Shaping a minibinder against the toxin RelE

The surface that the binder covered on the addiction module toxin RelE, from Rhodospirillales, took in the target's first strand, the short helix after it, and a neighboring loop and strand from later in the chain. It combined exposed hydrophobic side chains with positively charged arginines and lysines. Every structure and binding effect described here was computed, and none was measured in an experiment.

Target sequence: MRVISKKKLRQFWEMQGRENSKTELEVWYDVTNKAQWQHFDDVKQSFGSRVDLAYGKTVFDVRNNKYRLICSIDYQRHGVLVLWIGTHKEYDELNKNKGKKLKEL

Starting binder sequence: QALREFERLTRRLARRYPDVRPLAERMLDSYRRYRRTISPLDIVMQFYDAVDELGGVSEEAYDDLDDIYEFAVEEDRRRRRQ

Predicted starting complex, target first:
């Protein structure tokens, strides 16, 4: 898959207090970049319990539930768009009110 | 105006990265000719494929190309809201 944008991942782990996300995000990037996903079941095979769907978006658990990565996946074009990345706490705020803010991504 | 913004982003890419300039000019030409009949996302993905066939480009060049992809996503969403 083509990950758009690796810059968004770099900007996140370069933030103060977020540096320990780097290794797991680099692993996520490497797995995703090498993958040829055709549907969500393929994503689930790659990431197991660390990936789920929410409102048509794909949500990854990074670093043992410390961080969340939200993507939109285009299976026909093999694109993975990084919509948002943050802490588990910040994700819970997005997901409040039946995912009001999460749906807007 | 979508055409103006696509031209701006593509010309910036061509100015900053001479090794992709011919491909960036072909992508812009394809957008001008086919933007009403082909998804902007398909045009940009063909450009990624052409860049990869050259043996890739710098990380900075891919970052700027990703900005063009994000523009194409937003344009595609706008067209589907009609």
């Amino acid at each position: 898959m083509r990950v758009i944008s690796k810059k968004k991942l770099r900007q996140f782990w370069e933030m103060q207090g977020r540096e320990n996300s780097k290794t797991e995000l680099e692993v996520w990037y490497d797995v995703t970049n090498k993958a040829q996903w055709q549907h969500f079941d393929d994503v689930k095979q790659s990431f197991g319990s660390r990936v789920d769907l929410a409102y048509g978006k794909t949500v990854f658990d990074v670093r043992n539930n410390k961080y969340r990565l939200i993507c939109s996946i285009d299976y026909q074009r093999h694109g993975v768009l990084v919509l948002w990345i943050g802490t588990h706490k910040e994700y819970d705020e997005l997901n409040k009110n039946k995912g009001k803010k999460l749906k807007e991504l | 105006q979508a055409l103006r913004e696509f031209e701006r982003l593509t010309r910036r890419l061509a100015r900053r990265y001479p090794d992709v300039r011919p491909l960036a000019e072909r992508m812009l030409d394809s957008y001008r000719r086919y933007r009403r009949t082909i998804s902007p996302l398909d045009i940009v993905m063909q450009f990624y494929d052409a860049v990869d066939e050259l043996g890739g480009v710098s990380e900075e060049a891919y970052d700027d190309l990703d900005d063009i992809y994000e523009f194409a996503v937003e344009e595609d969403r706008r067209r589907r809201r009609q």

The 82-residue binder met this surface mainly with its third and fourth helices. On helix 3, L41 and M45 lay against target R77, which also formed a salt bridge with binder D42 and a hydrogen bond with S39 in the preceding loop. Binder Y48 and D52 engaged target R2. On helix 4, E59, D63 and D67 paired with the basic patch of target K6, K7 and R10, while D66, Y69, E70 and V73 covered target I4, S5 and L81.

Each candidate was made by mutating the template, meaning the best design up to that point, and was compared with it. The starting binder was the first template.

The first candidate carried E59I, and its predicted effect was neutral. On helix 4, the glutamate had formed salt bridges with target K6 and R10, whereas the uncharged isoleucine only grazed R10. The bridge from binder D67 to target K7 also disappeared, while binder M45 gained contact with target R2. The ion pairs at position 59 thus seemed dispensable, perhaps because water competes well for exposed charges. The template was unchanged.

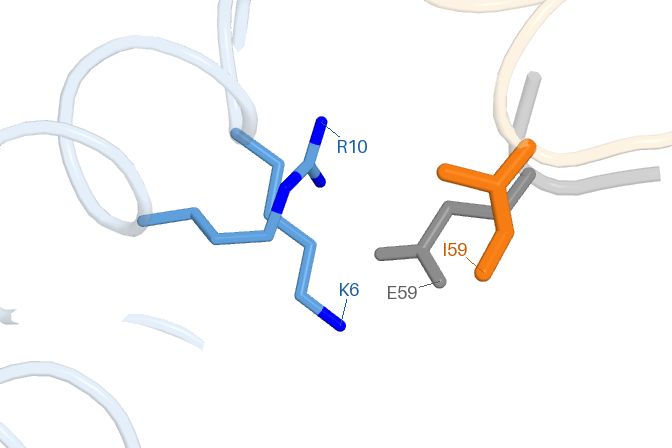
E59I beside target K6 and R10, with the old side chain in gray, the new one in orange and target residues in blue. Dashes in these pictures mark polar contacts in a single prediction; the discussion ignores those that don't recur across predictions.

Next came G56N, for which the predicted effect was positive. Position 56 lay in the loop between helices 3 and 4, and neither residue made a lasting contact with the target, so the contacts did not explain the gain. Asparagine can adopt some of the backbone angles typical of glycine while being less flexible, which may have suited this turn. This candidate became the template.

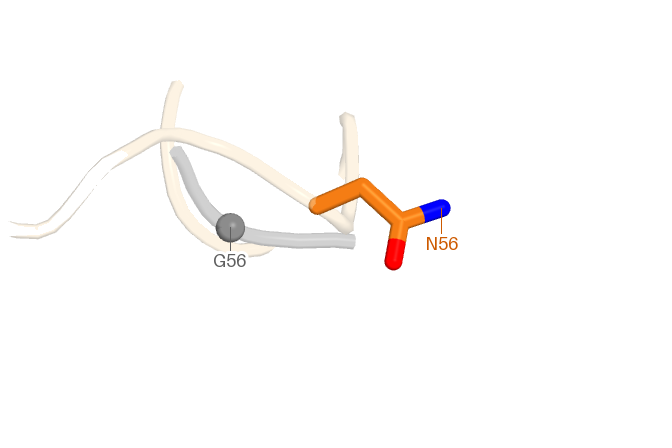
G56N, with the old binder superimposed on the new pose and no target residue near enough to draw.

Y48Q had a strongly negative predicted effect. The tyrosine on helix 3 had rested against target R2, and with glutamine in its place the binder could no longer be positioned with confidence. An aromatic ring gives an arginine a broad, flat face to lie on, which a flexible amide reproduces poorly. The ring was probably an anchor of the interface, and the template retained it.

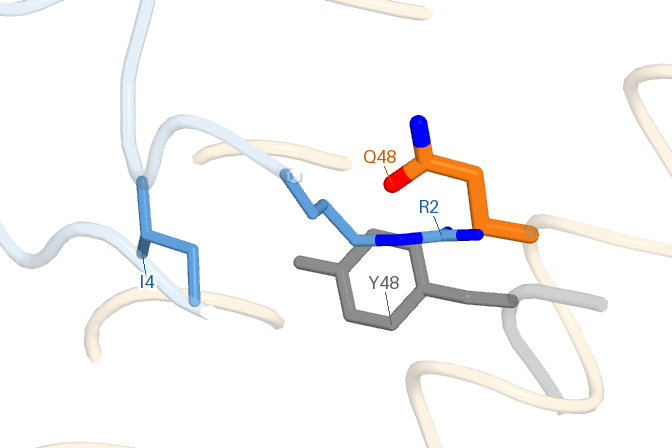
Y48Q with target R2 and I4.

For the pair L41W/Y69L, the predicted effect was negative. Binder L41 had touched only target R77, but the larger tryptophan also reached I4, D74 and G79. On helix 4, L69 kept the tyrosine's contact with target I4. Farther along, binder D76 gained a salt bridge to target R77, and the binder's own R77 formed a hydrogen bond to the backbone of target L105 while coming close to the like charge of target K57.

Meanwhile, binder D66 lost its packing against target I4, and binder E59 its packing against target R10. The tryptophan's wider reach may have come at a cost to the fit elsewhere, though its effect could not be separated from that of Y69L. Neither mutation was kept.

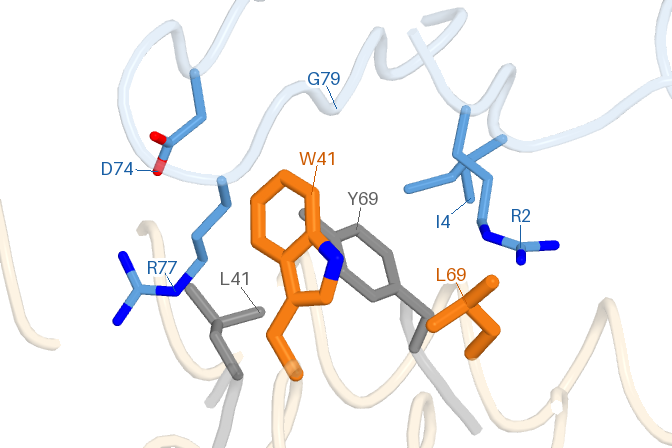
L41W/Y69L with target R2, I4, D74, R77 and G79.

Q1M/M45E gave a negative predicted effect. The binder's first residue stayed clear of the target in both forms. In this template, M45 on helix 3 had packed against both target R2 and R77, whereas glutamate only brushed R77. Binder V73 also lost contact with target L81, and E59 no longer packed against target R10. An acid might look a natural partner for two arginines, but methionine probably served by covering the nonpolar parts of their side chains. That remained an inference from a double mutation, which was discarded.

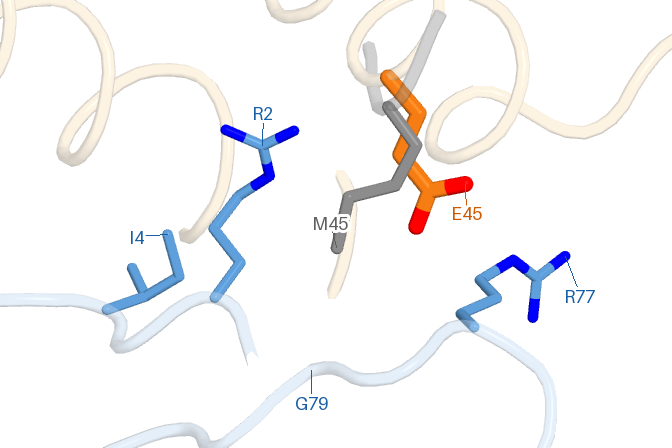
M45E with target R2, I4, R77 and G79.

With Y62Q, the predicted effect was negative. The helix 4 tyrosine had made only a glancing contact with target R2, and glutamine made no steady one, although binder Y48 now reached target I4. So small a loss hardly accounted for the result. The ring may also have supported the binder's own helix packing, and it stayed in the template.

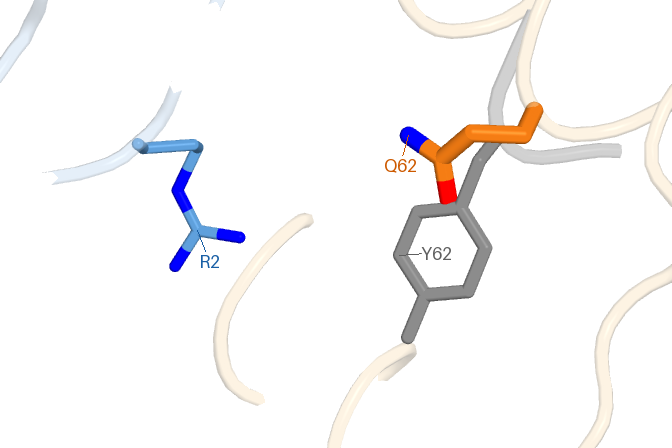
Y62Q with target R2.

The combination Q46N/E75D produced a positive predicted effect. Each mutation shortened a side chain by one methylene group, on helix 3 and helix 4 respectively, and neither position held a contact with the target before or after. Binder Y48, however, now packed against target I4 as well as R2. A subtle change in how the helices sat might have helped, but Y62Q had produced the same contact without a benefit, so it was not a sufficient explanation. Neither mutation could be credited alone, and both joined G56N in the template.

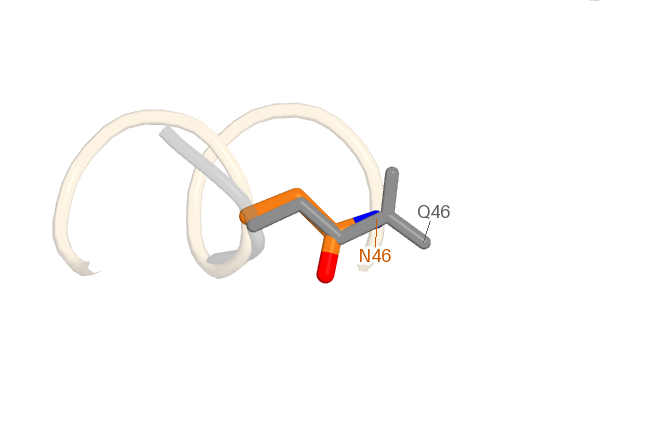
Q46N, with no target residue close enough to be shown.

L41V was tested alone, and the predicted effect was strongly negative. Valine still touched target R77, but binder M45 lost its contact with that arginine and Y48 lost its contact with target I4. Valine is shorter than leucine, branches next to the backbone and is less favorable in a helix. Any of these differences could have disturbed the seating of helix 3, even though the side chain remained hydrophobic. Leucine was retained.

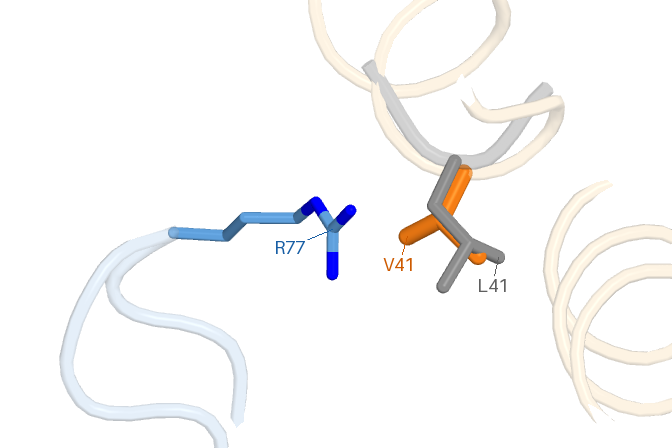
L41V with target R77.

A negative predicted effect followed L54K. Neither residue at this helix 3 position made a stable contact with the target, and the noted change at the interface was the separation of binder Y48 from target I4. Lysine may have weakened the binder's internal packing or added unwelcome positive charge near a basic target, but the contacts could not decide the matter. The mutation was dropped.

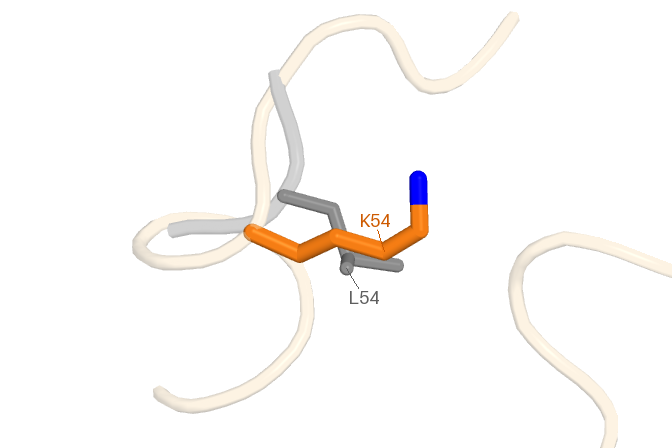
L54K, with no target residue within drawing range.

In the candidate L41V/D67E, the predicted effect was negative. V41 again lay against target R77, and binder Y48 again lost target I4. On helix 4, D67 had formed a salt bridge with target K7, which the longer glutamate failed to maintain despite having the same charge. Because L41V was unfavorable by itself, the outcome could not be blamed on the missing bridge. The template stood.

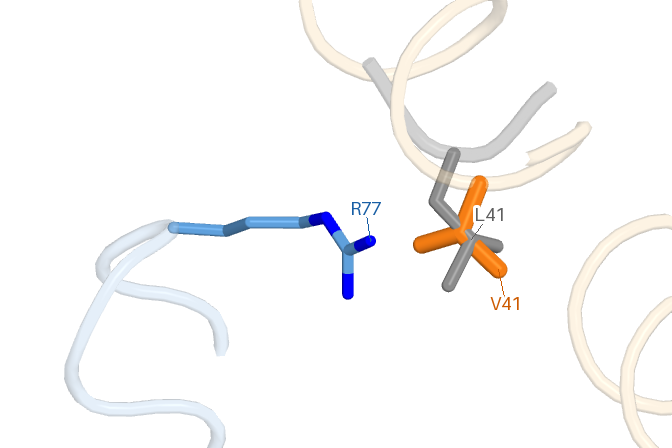
The L41V mutation of L41V/D67E, with target R77.

The predicted effect of L41E/D66M was strongly negative. Binder L41 had packed against target R77, and D66 against target I4 and S5, but the mutant yielded no reliable binding arrangement from which to read new contacts. Putting a charge at a hydrophobic packing position may have been costly, as may fitting a longer side chain against the target's first strand. Either or both could have been responsible, and neither was carried forward.

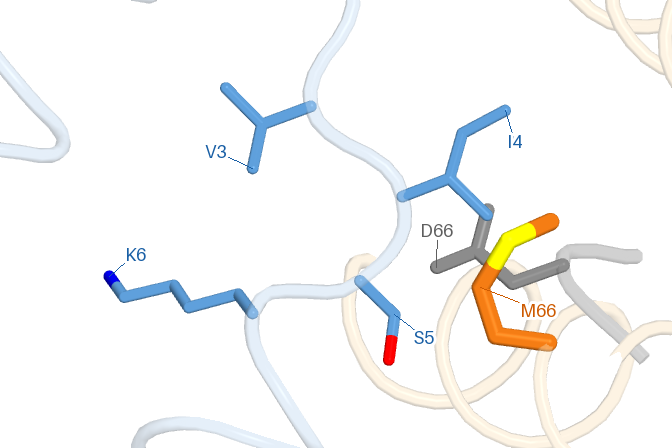
D66M with target V3, I4, S5 and K6.

For D19N/L41V, the predicted effect came out negative. Position 19, on helix 2, was out of contact with the target as either residue. V41 kept its contact with target R77, while binder M45 lost R77 and Y48 lost target I4, just as with L41V alone. The decline was milder than for the single mutation, for reasons the contacts did not reveal. This candidate was set aside.

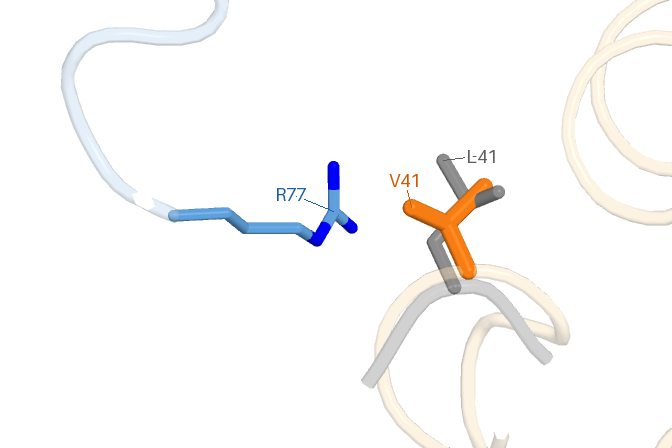
The L41V mutation of D19N/L41V, with target R77.

Y17S/I38E had a negative predicted effect. Both positions lay in binder loops, and neither engaged the target before or after, yet binder D42 stopped packing against target R77. Replacing bulky, largely nonpolar side chains with polar ones may have loosened the fold, including the loop leading into helix 3. Their separate contributions were unknown, and the template kept both original residues.

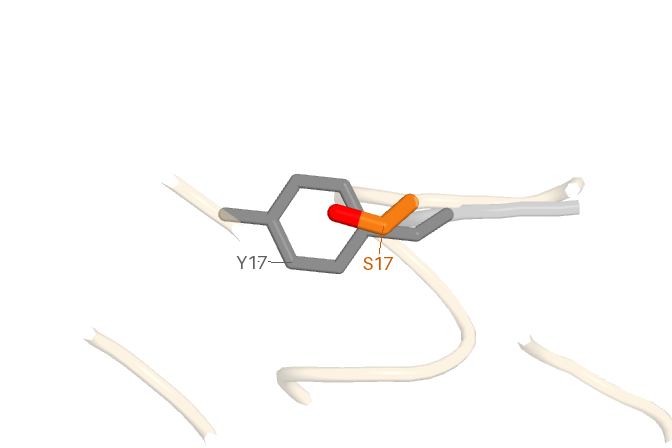
Y17S, with no target residue nearby to display.

On helix 4, D63S/D67V brought a strongly negative predicted effect. D63 had packed against target K7 and formed a salt bridge with R10, while D67 had paired with K7. Serine only skimmed K7, and valine made no steady contact. Binder E70 also lost a salt bridge to target K8, and Y48 lost target I4. Removing both acids probably left the target's basic helix poorly matched in charge, in contrast to the tolerated loss of E59. The aspartates were retained.

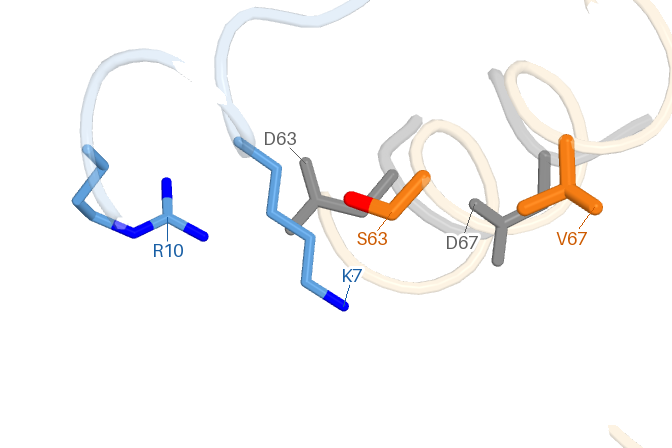
D63S/D67V with target K7 and R10.

The predicted effect of D52E was strongly negative. The helix 3 aspartate had formed a salt bridge with target R2, but glutamate found no lasting partner, and the hydrogen bond from binder S39 to target R77 was lost too. Since the charge was unchanged, the extra methylene group probably spoiled the geometry of the ion pair and shifted the binder's pose. D52 stayed.

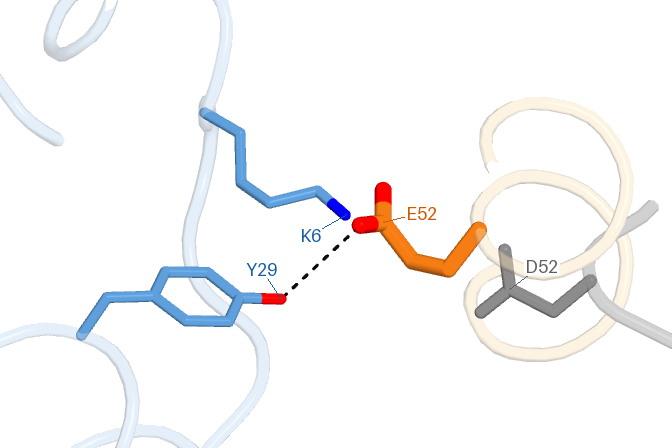
D52E with target K6 and Y29, the old binder overlaid on the new pose.

R80A gave a negative predicted effect. Near the end of helix 4, neither arginine nor alanine made a persistent contact with the target, although binder Y48 lost target I4. The contacts offered no clear reason for the decline, and the mutation was not adopted.

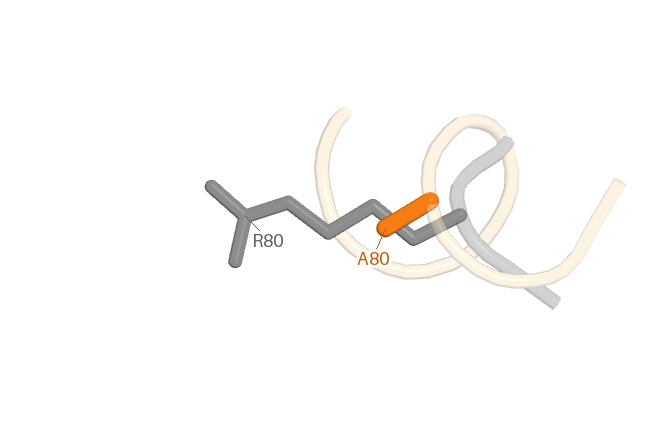
R80A, with no target residue close enough to appear.

The best design overall was therefore Q46N/G56N/E75D. Its predicted binding was far better than that of the starting binder, and its interface was modelled with confidence.

Final binder sequence: QALREFERLTRRLARRYPDVRPLAERMLDSYRRYRRTISPLDIVMNFYDAVDELGNVSEEAYDDLDDIYEFAVEDDRRRRRQ

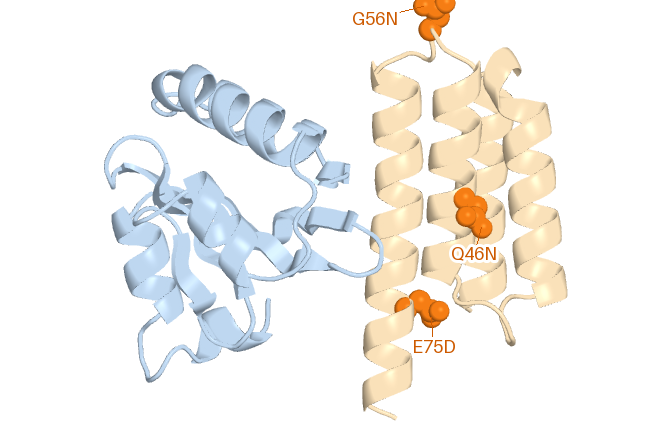
The final complex, with the target in pale blue, the binder in pale orange and the side chains that differ from the start as orange spheres.

The predictions favored a binder that combined close packing with accurately placed acids. On helix 3, they favored an aromatic ring at binder position 48 against target R2 and I4, and a short aspartate at 52 to pair with R2, joined in the final model by D49. Around target R77, they favored leucine at binder position 41 and, less certainly, methionine at 45, with S39 and D42 supplying polar contacts. On helix 4, they favored keeping D63 and D67 opposite target K7 and R10, while E59 was replaceable. Binder D66, Y69, E70 and V73 completed the cover over target I4, S5 and L81, although none was tested alone.

The predictions argued against glutamine at binder position 48 or 62, valine at 41, a longer acid at 52 and the joint removal of the acids at 63 and 67. Candidates that put glutamate at 41 or 45, or polar residues in place of nonpolar ones away from the interface, also fared poorly. The predicted gains came from asparagine at 56 and the N46/D75 pair, all outside direct contact, which suggested that the residues supporting the binding helices deserved as much attention as those touching the target.